The target was a bacterial polyketide cyclase/dehydrase/lipid transport protein.

Target sequence: MKYSLKIIIDLPLKDTIDKMDTLENLKKWQDGLISARVISGNFGEQGAKTELKYDFGKRKITMIETILETEMPHHLIAEYRAPGVLNIQKNTFESTEDGKTVWRSENMFKFEGLGMKTLGLLMPGIFKKQSLKYMRDFKSFAESEIA

Starting minibinder sequence: GAQEAEDELIRFDYQMFFALADVFERLDAILKRAAAAAASSDPEARRRVRREIMRELKSVLEDLAEIKAEAKRFMARRARRRENGGDDEEEEEE

Here is the predicted structure of the unmutated complex.
Amino acid sequence: MKYSLKIIIDLPLKDTIDKMDTLENLKKWQDGLISARVISGNFGEQGAKTELKYDFGKRKITMIETILETEMPHHLIAEYRAPGVLNIQKNTFESTEDGKTVWRSENMFKFEGLGMKTLGLLMPGIFKKQSLKYMRDFKSFAESEIA
Amino acid sequence: GAQEAEDELIRFDYQMFFALADVFERLDAILKRAAAAAASSDPEARRRVRREIMRELKSVLEDLAEIKAEAKRFMARRARRRENGGDDEEEEEE
């Protein structure tokens, strides 16, 4: 399963990346995030691993983020792994002529096991919708300090 | 408003995906353990695994019942919101 998303953030590129690469900010914009803990390396650096725990009321989800490649401020490839699901997320960031940031996200999902594969076919749009929601939430968070 | 209602649905669907996927993964593991036990020539090992499988299956069925109840509560809450003047504009579709 693959999809691409694009969002424009009304901040300069450097400011956008500074807010995104700050570990303490993750809980401020990611819905449901209750714990973000670096378990290997340094946050945001290539090879770093971060444990992310989410609580959506009735369901808790744990993911391991691994930074596969980074050439910030323009390029970040991350892996997100939870039981039965792997996401490779390729992020690119560009400045606009009027000083805003274009954030593009390319997502590839691999599901393991009969249940995950079956649900991936039956509910194909939920990950794209969730990804877009998280990108919008970051935009709102990042821009809330401009006014 | 409409965005908040959509965000609530996105959040519900996302966590429900993982809840259901966990159920399917546990059922798959039960089937694999049953197949392995069926290949065993040790009757005591087969009986032990059968008991463990039945306990796990009961736990999975209880979780499914909770998932169903959760979904019913969520849908009821959305229906009440529409009755109380939410973003219900479906009366004219030509």

All structures and effects on binding were computed, and none was tested by experiment.

## Design 1

The substitution Q3→R replaced a glutamine in the binder's first helix that grazed target R136. The binder was predicted to bind much as before, and the starting sequence remained the reference. The arginine lay near the like-charged R136, but at the edge of the interface this apparently cost little.

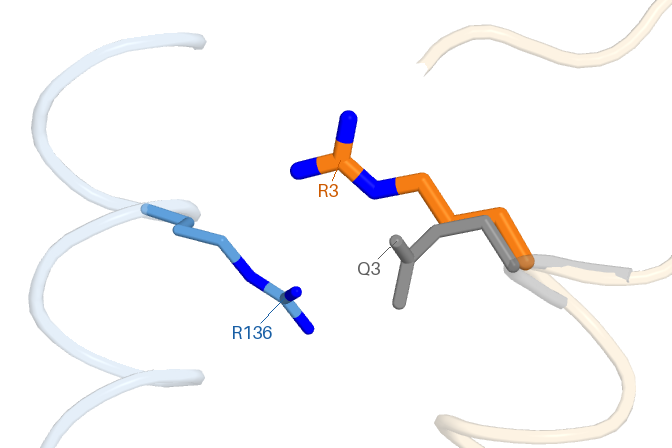
Q3→R beside target R136, with the old side chain in gray, the new one in orange and the target in blue. Dashes in these pictures mark polar contacts in a single prediction; a bond that most other predictions lack is treated as absent in the text.

## Design 2

Q3→R + P43→E paired the same substitution with one at a second-helix proline that had no lasting target contact. The computed effect on binding was neutral. R3 again sat near target R136, and E43 stayed clear of the target.

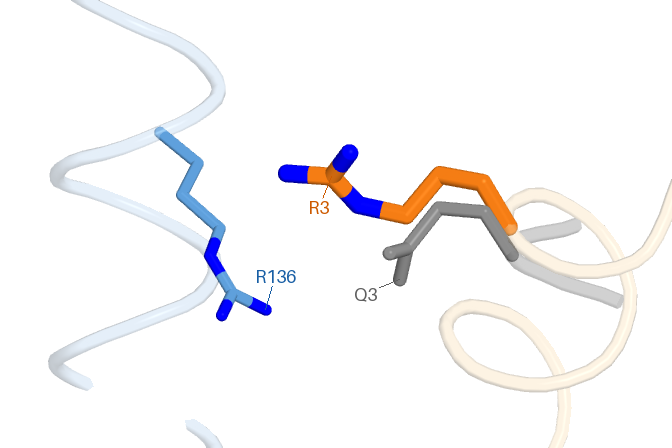
Q3→R with target R136.

## Design 3

E6→Q + L20→N changed a non-contacting glutamate and a leucine that rested against target L119, both in the first helix. When binding was modeled, the verdict was neutral. Q6 made no persistent contact and the polar N20 only brushed L119, suggesting that this hydrophobic contact was dispensable.

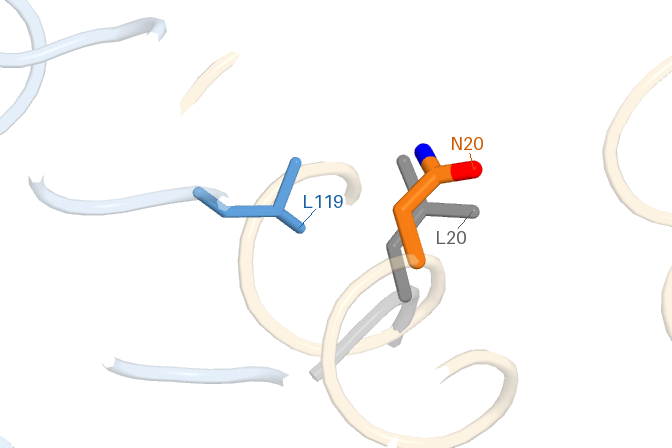
L20→N with target L119.

## Design 4

D7→E + Q15→E + F18→Y + E25→D lay entirely in the first helix. D7 had formed a salt bridge with target R136, Q15 had touched target F56 and R59, and F18 had nestled against target I61, M116 and F127; E25 had no stable contact. In predicted binding, the design fell far below the reference.

No reliable binding arrangement emerged. Placing a hydroxyl among the nonpolar neighbors of position 18 may have been costly, but no substitution could be singled out.

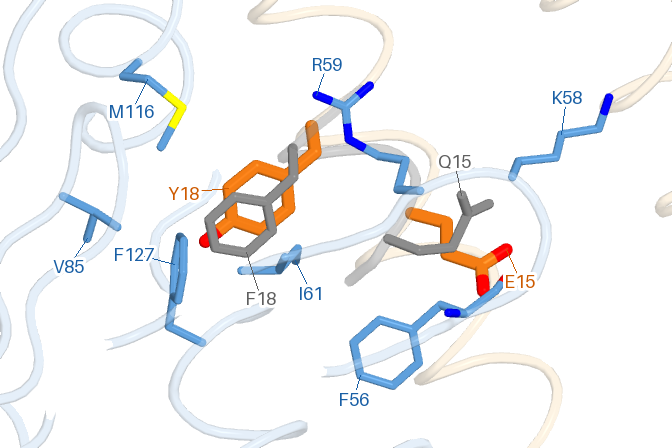
F18→Y and Q15→E with target residues including F56, R59, I61, M116 and F127.

## Design 5

R11→Y + Q15→L replaced an arginine that paired with target D31 and leaned on target F56, together with the glutamine beside target F56 and R59. The binder was expected to bind much less avidly. Both new side chains touched F56, but the D31 salt bridge and the contact between position 15 and R59 were gone. Losing the charge pair was a plausible cause, although the leucine may also have contributed.

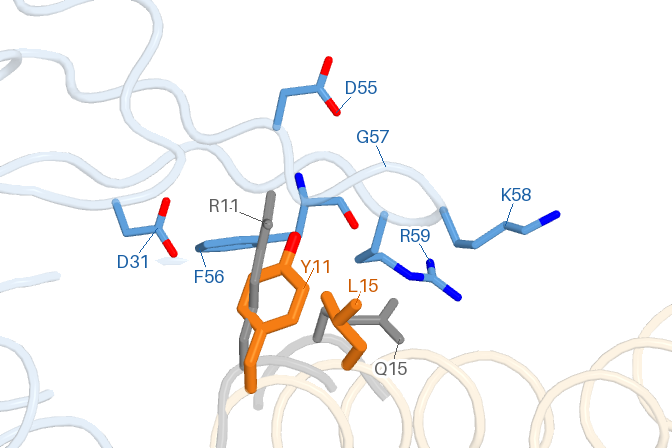
R11→Y and Q15→L with target residues including D31, F56 and R59.

## Design 6

D13→N + F18→W altered an aspartate adjoining target I126 and the phenylalanine against target I61, M116 and F127. The computed effect on binding was an improvement, and this design became the reference.

N13 still touched I126. W18 kept I61 and F127, gave up M116, and reached target F56, R59 and V85. Elsewhere, binder D22 and E66 gained salt bridges to target R59 and K58, respectively, while binder R11 lost contact with F56. The larger indole ring probably filled the hydrophobic site more completely, though its effect was not separated from that of N13.

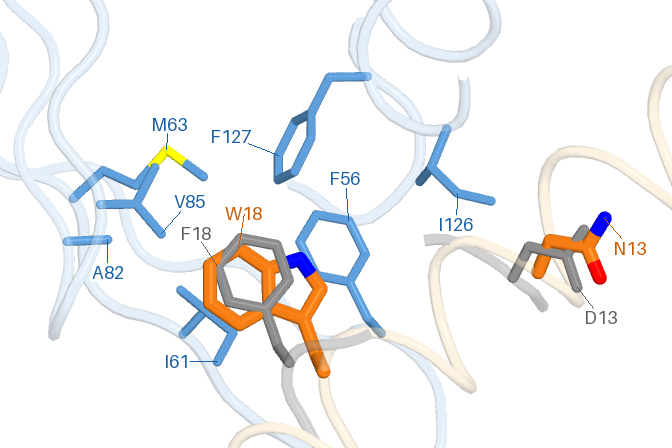
F18→W and D13→N with target residues including F56, I61, V85, I126 and F127.

## Design 7

In Q3→E + Y14→L + F17→I + E66→K, two first-helix aromatics became aliphatic. Y14 had contacted target F56, I126, F127 and Q130, and F17 had contacted target M116, L119, M123 and F127. Q3 had skimmed target R136, and E66, in the second helix, had paired with target K58. The prediction for binding was unfavorable.

L14 lost F56 and F127, whereas I17 retained its neighbors and added I126. Neither E3 nor K66 engaged the target. Binder W18 gained a hydrogen bond to the backbone of target P83 but lost F56 and F127, and the salt bridge from binder D7 disappeared. A loosened aromatic cluster and the missing charge pairs could each have contributed.

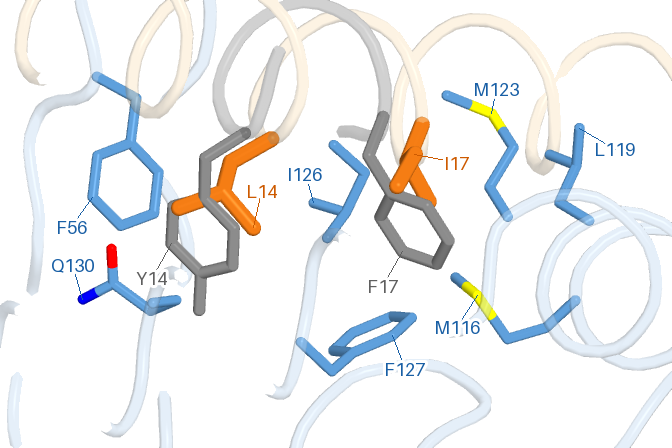
F17→I and Y14→L with target residues including F56, M116, L119, F127 and Q130.

## Design 8

Q15→G + V23→I removed a side chain lying against target F56 and enlarged a non-contacting one in the same helix. Modeled binding matched the reference, which was retained. G15 had only slight contact with F56, and I23 none of note. The glutamine thus seemed unnecessary, although this did not show that other side chains would fit there.

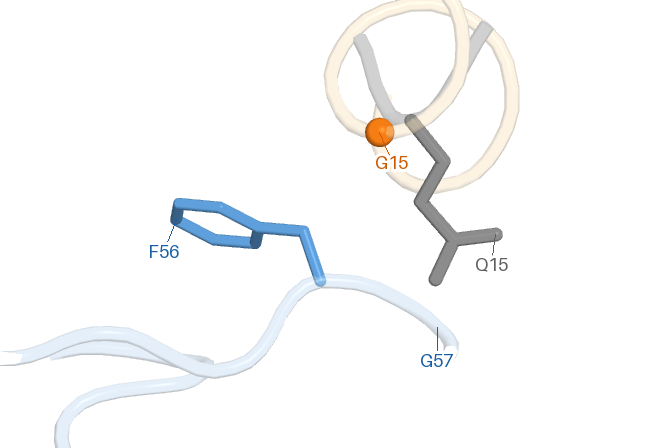
Q15→G with target F56 and G57.

## Design 9

Q3→R was applied to the current reference, in which Q3 still grazed target R136. The binder was expected to bind about as avidly as before. R3 brushed target S140, and binder D7 lost its salt bridge to R136, which suggested that this pairing was not essential.

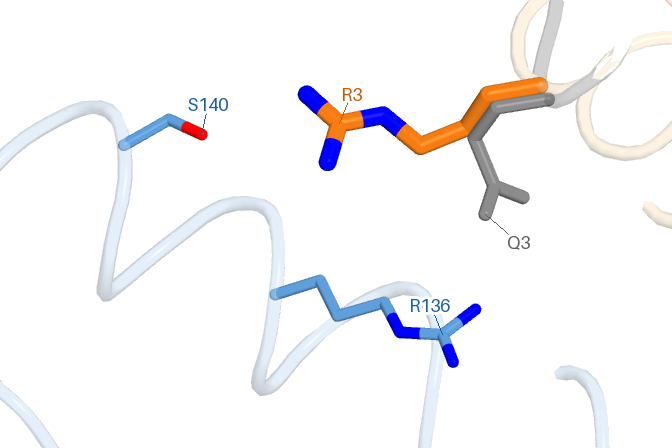
Q3→R with target R136 and S140.

## Design 10

D7→S + Y14→K + F24→W + I67→V involved both helices. D7 had engaged target K133 and R136, Y14 had lain among target F56, I126, F127 and Q130, F24 had covered target G115 and L119, and I67 had skimmed target R59. The predicted effect on binding was a large reduction.

S7 only grazed K133, K14 lost I126 and F127, W24 lost L119, and V67 made no lasting contact. As in design 7, replacement of Y14 coincided with binder W18 leaving target F127. The tyrosine may therefore have supported the hydrophobic core, although it was never changed alone.

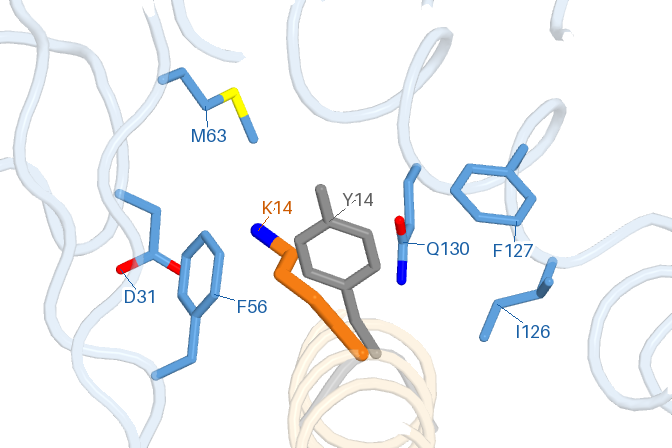
Y14→K with target residues including F56, I126, F127 and Q130.

## Design 11

E6→W + F17→H + A19→L + E70→N replaced the phenylalanine set among target M116, L119, M123 and F127. It also changed E6, which brushed target K129; A19, beside target R59; and second-helix E70, which paired with target K58. The modeled effect on binding was strongly unfavorable.

The complex could not be modeled with confidence. A polar histidine probably suited the nonpolar site at position 17 poorly, but crowding by L19 or loss of the salt bridge could also have mattered.

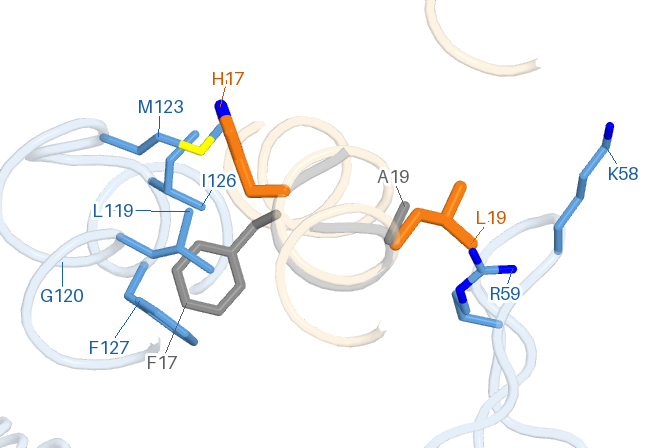
F17→H and A19→L, overlaid on the reference pose, with target residues including R59, L119, M123 and F127.

## Design 12

I10→T changed a first-helix isoleucine resting against target K129. Predicted binding was on a par with the reference, which stayed in place. T10 touched target K129 and K133, and binder E25 gained a salt bridge to target R59. Beside these flexible lysines, a small polar residue apparently served as well as a hydrophobic one.

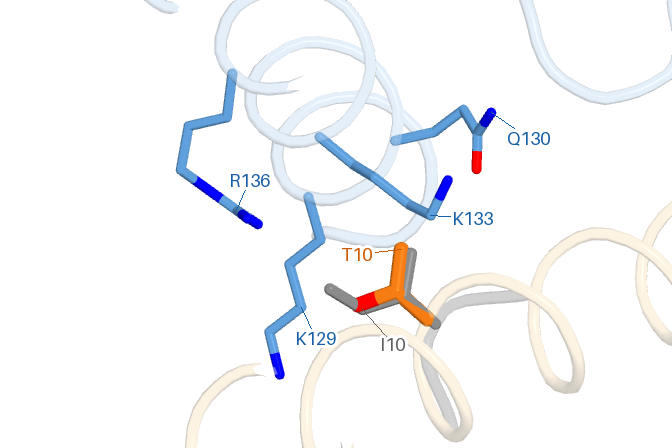
I10→T with target K129, Q130, K133 and R136.

## Design 13

Q3→R + R33→K + E44→D + M54→A combined the substitution near target R136 with changes at positions that had no regular target contact. The binder was predicted to bind much as before. R3 again approached R136, and the other new residues remained outside the interface, consistent with their having little effect.

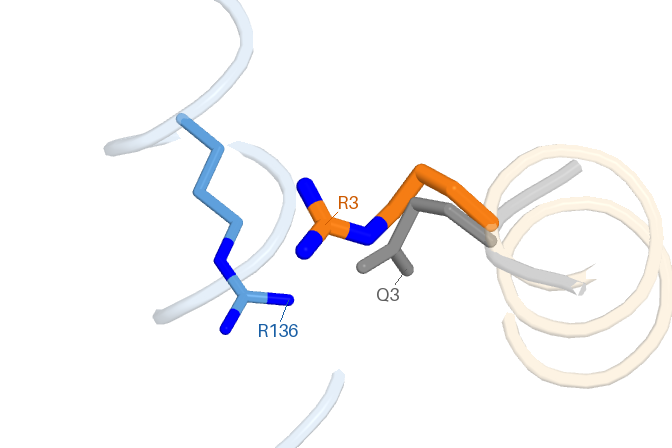
Q3→R with target R136.

## Design 14

I10→K + Q15→K put lysines in place of residues touching target K129 and F56, respectively. The computed effect on binding was a severe reduction, and no dependable placement of the binder was found. Repulsion was a reasonable inference, since position 10 faced target K129 and K133, and position 15 lay near target K58 and R59. The uncharged T10 and G15 had each been tolerated.

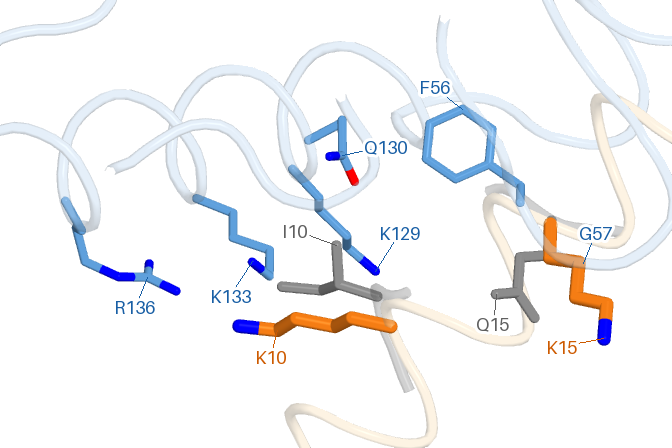
I10→K and Q15→K with target residues including F56, G57, K129 and K133.

## Design 15

D22→P replaced a first-helix aspartate that formed a salt bridge with target R59. The prediction for binding was favorable, and this design became the reference.

P22 touched R59 without the charge pairing. Binder F17 gained target F111 and I126, while binder N13 lost I126. Proline often bends a helix and may have seated F17 more deeply, but the contacts did not establish the cause.

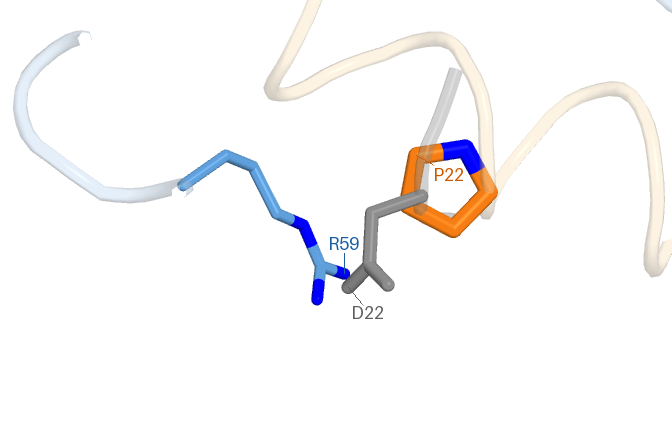
D22→P with target R59.

## Design 16

In I10→T + E25→M + L64→V + K72→R, I10 had touched target K129 and K133, and E25 had adjoined target M116. L64 and K72, in the second helix, had no persistent target contact. The design outperformed the reference in predicted binding, and its substitutions were kept.

T10 retained K129, M25 lay against target P83 and M116, and V64 and R72 remained outside the interface. Binder A19 now touched target R59, which P22 had left. Methionine plausibly suited its nonpolar neighbors better than glutamate had. Since I10→T had been neutral in an earlier background, M25 was the likeliest contributor, though it was not tested alone.

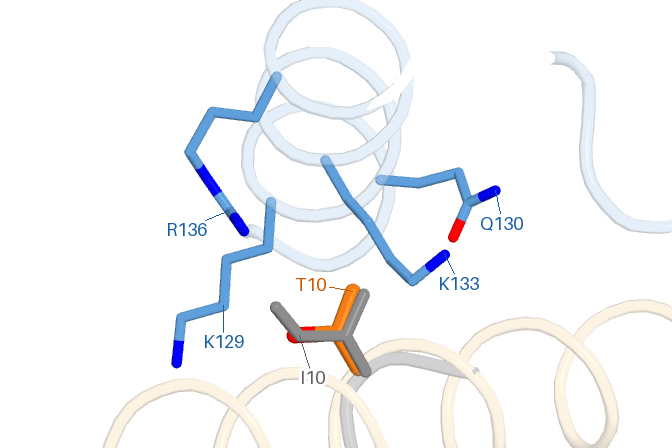
I10→T with target K129, Q130, K133 and R136.

## The final design and the target's preferences

Design 16 was the best overall, with a confidently modeled interface and far better predicted binding than the start. It carried I10→T + D13→N + F18→W + D22→P + E25→M + L64→V + K72→R.

Final sequence: GAQEAEDELTRFNYQMFWALAPVFMRLDAILKRAAAAAASSDPEARRRVRREIMRELKSVLEDVAEIKAEARRFMARRARRRENGGDDEEEEEE

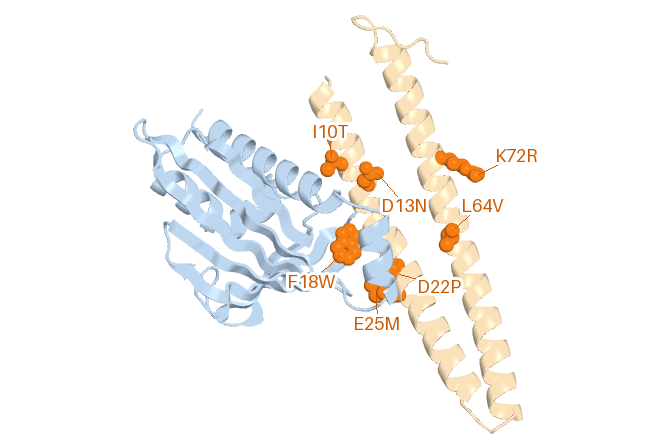
The final complex, with the target in pale blue, the binder in pale orange and side chains differing from the start as orange spheres.

The predictions favored a first helix with an aromatic core: Y14 against target F56, I126, F127 and Q130; F17 among target F111, M116, L119, M123 and F127; and W18 against target F56, I61, A82 and V85. Binder F24 and M25 extended this nonpolar face toward target L119 and P83, and proline was preferred to aspartate at position 22. At the margin, the favored designs kept binder R11 paired with target D31 and acidic residues near the target's basic ones, although individual salt bridges from D7 and D22 appeared expendable. Binder positions 3 and 20 tolerated change, as did the non-contacting positions tried on their own or with other neutral substitutions.

The predictions argued against smaller or more polar replacements for the core aromatics, loss of R11, and lysines at binder positions 10 and 15. Threonine or isoleucine suited position 10, and glutamine or glycine position 15. Each of these cautions came from combined substitutions, so the cost of any single one remained uncertain.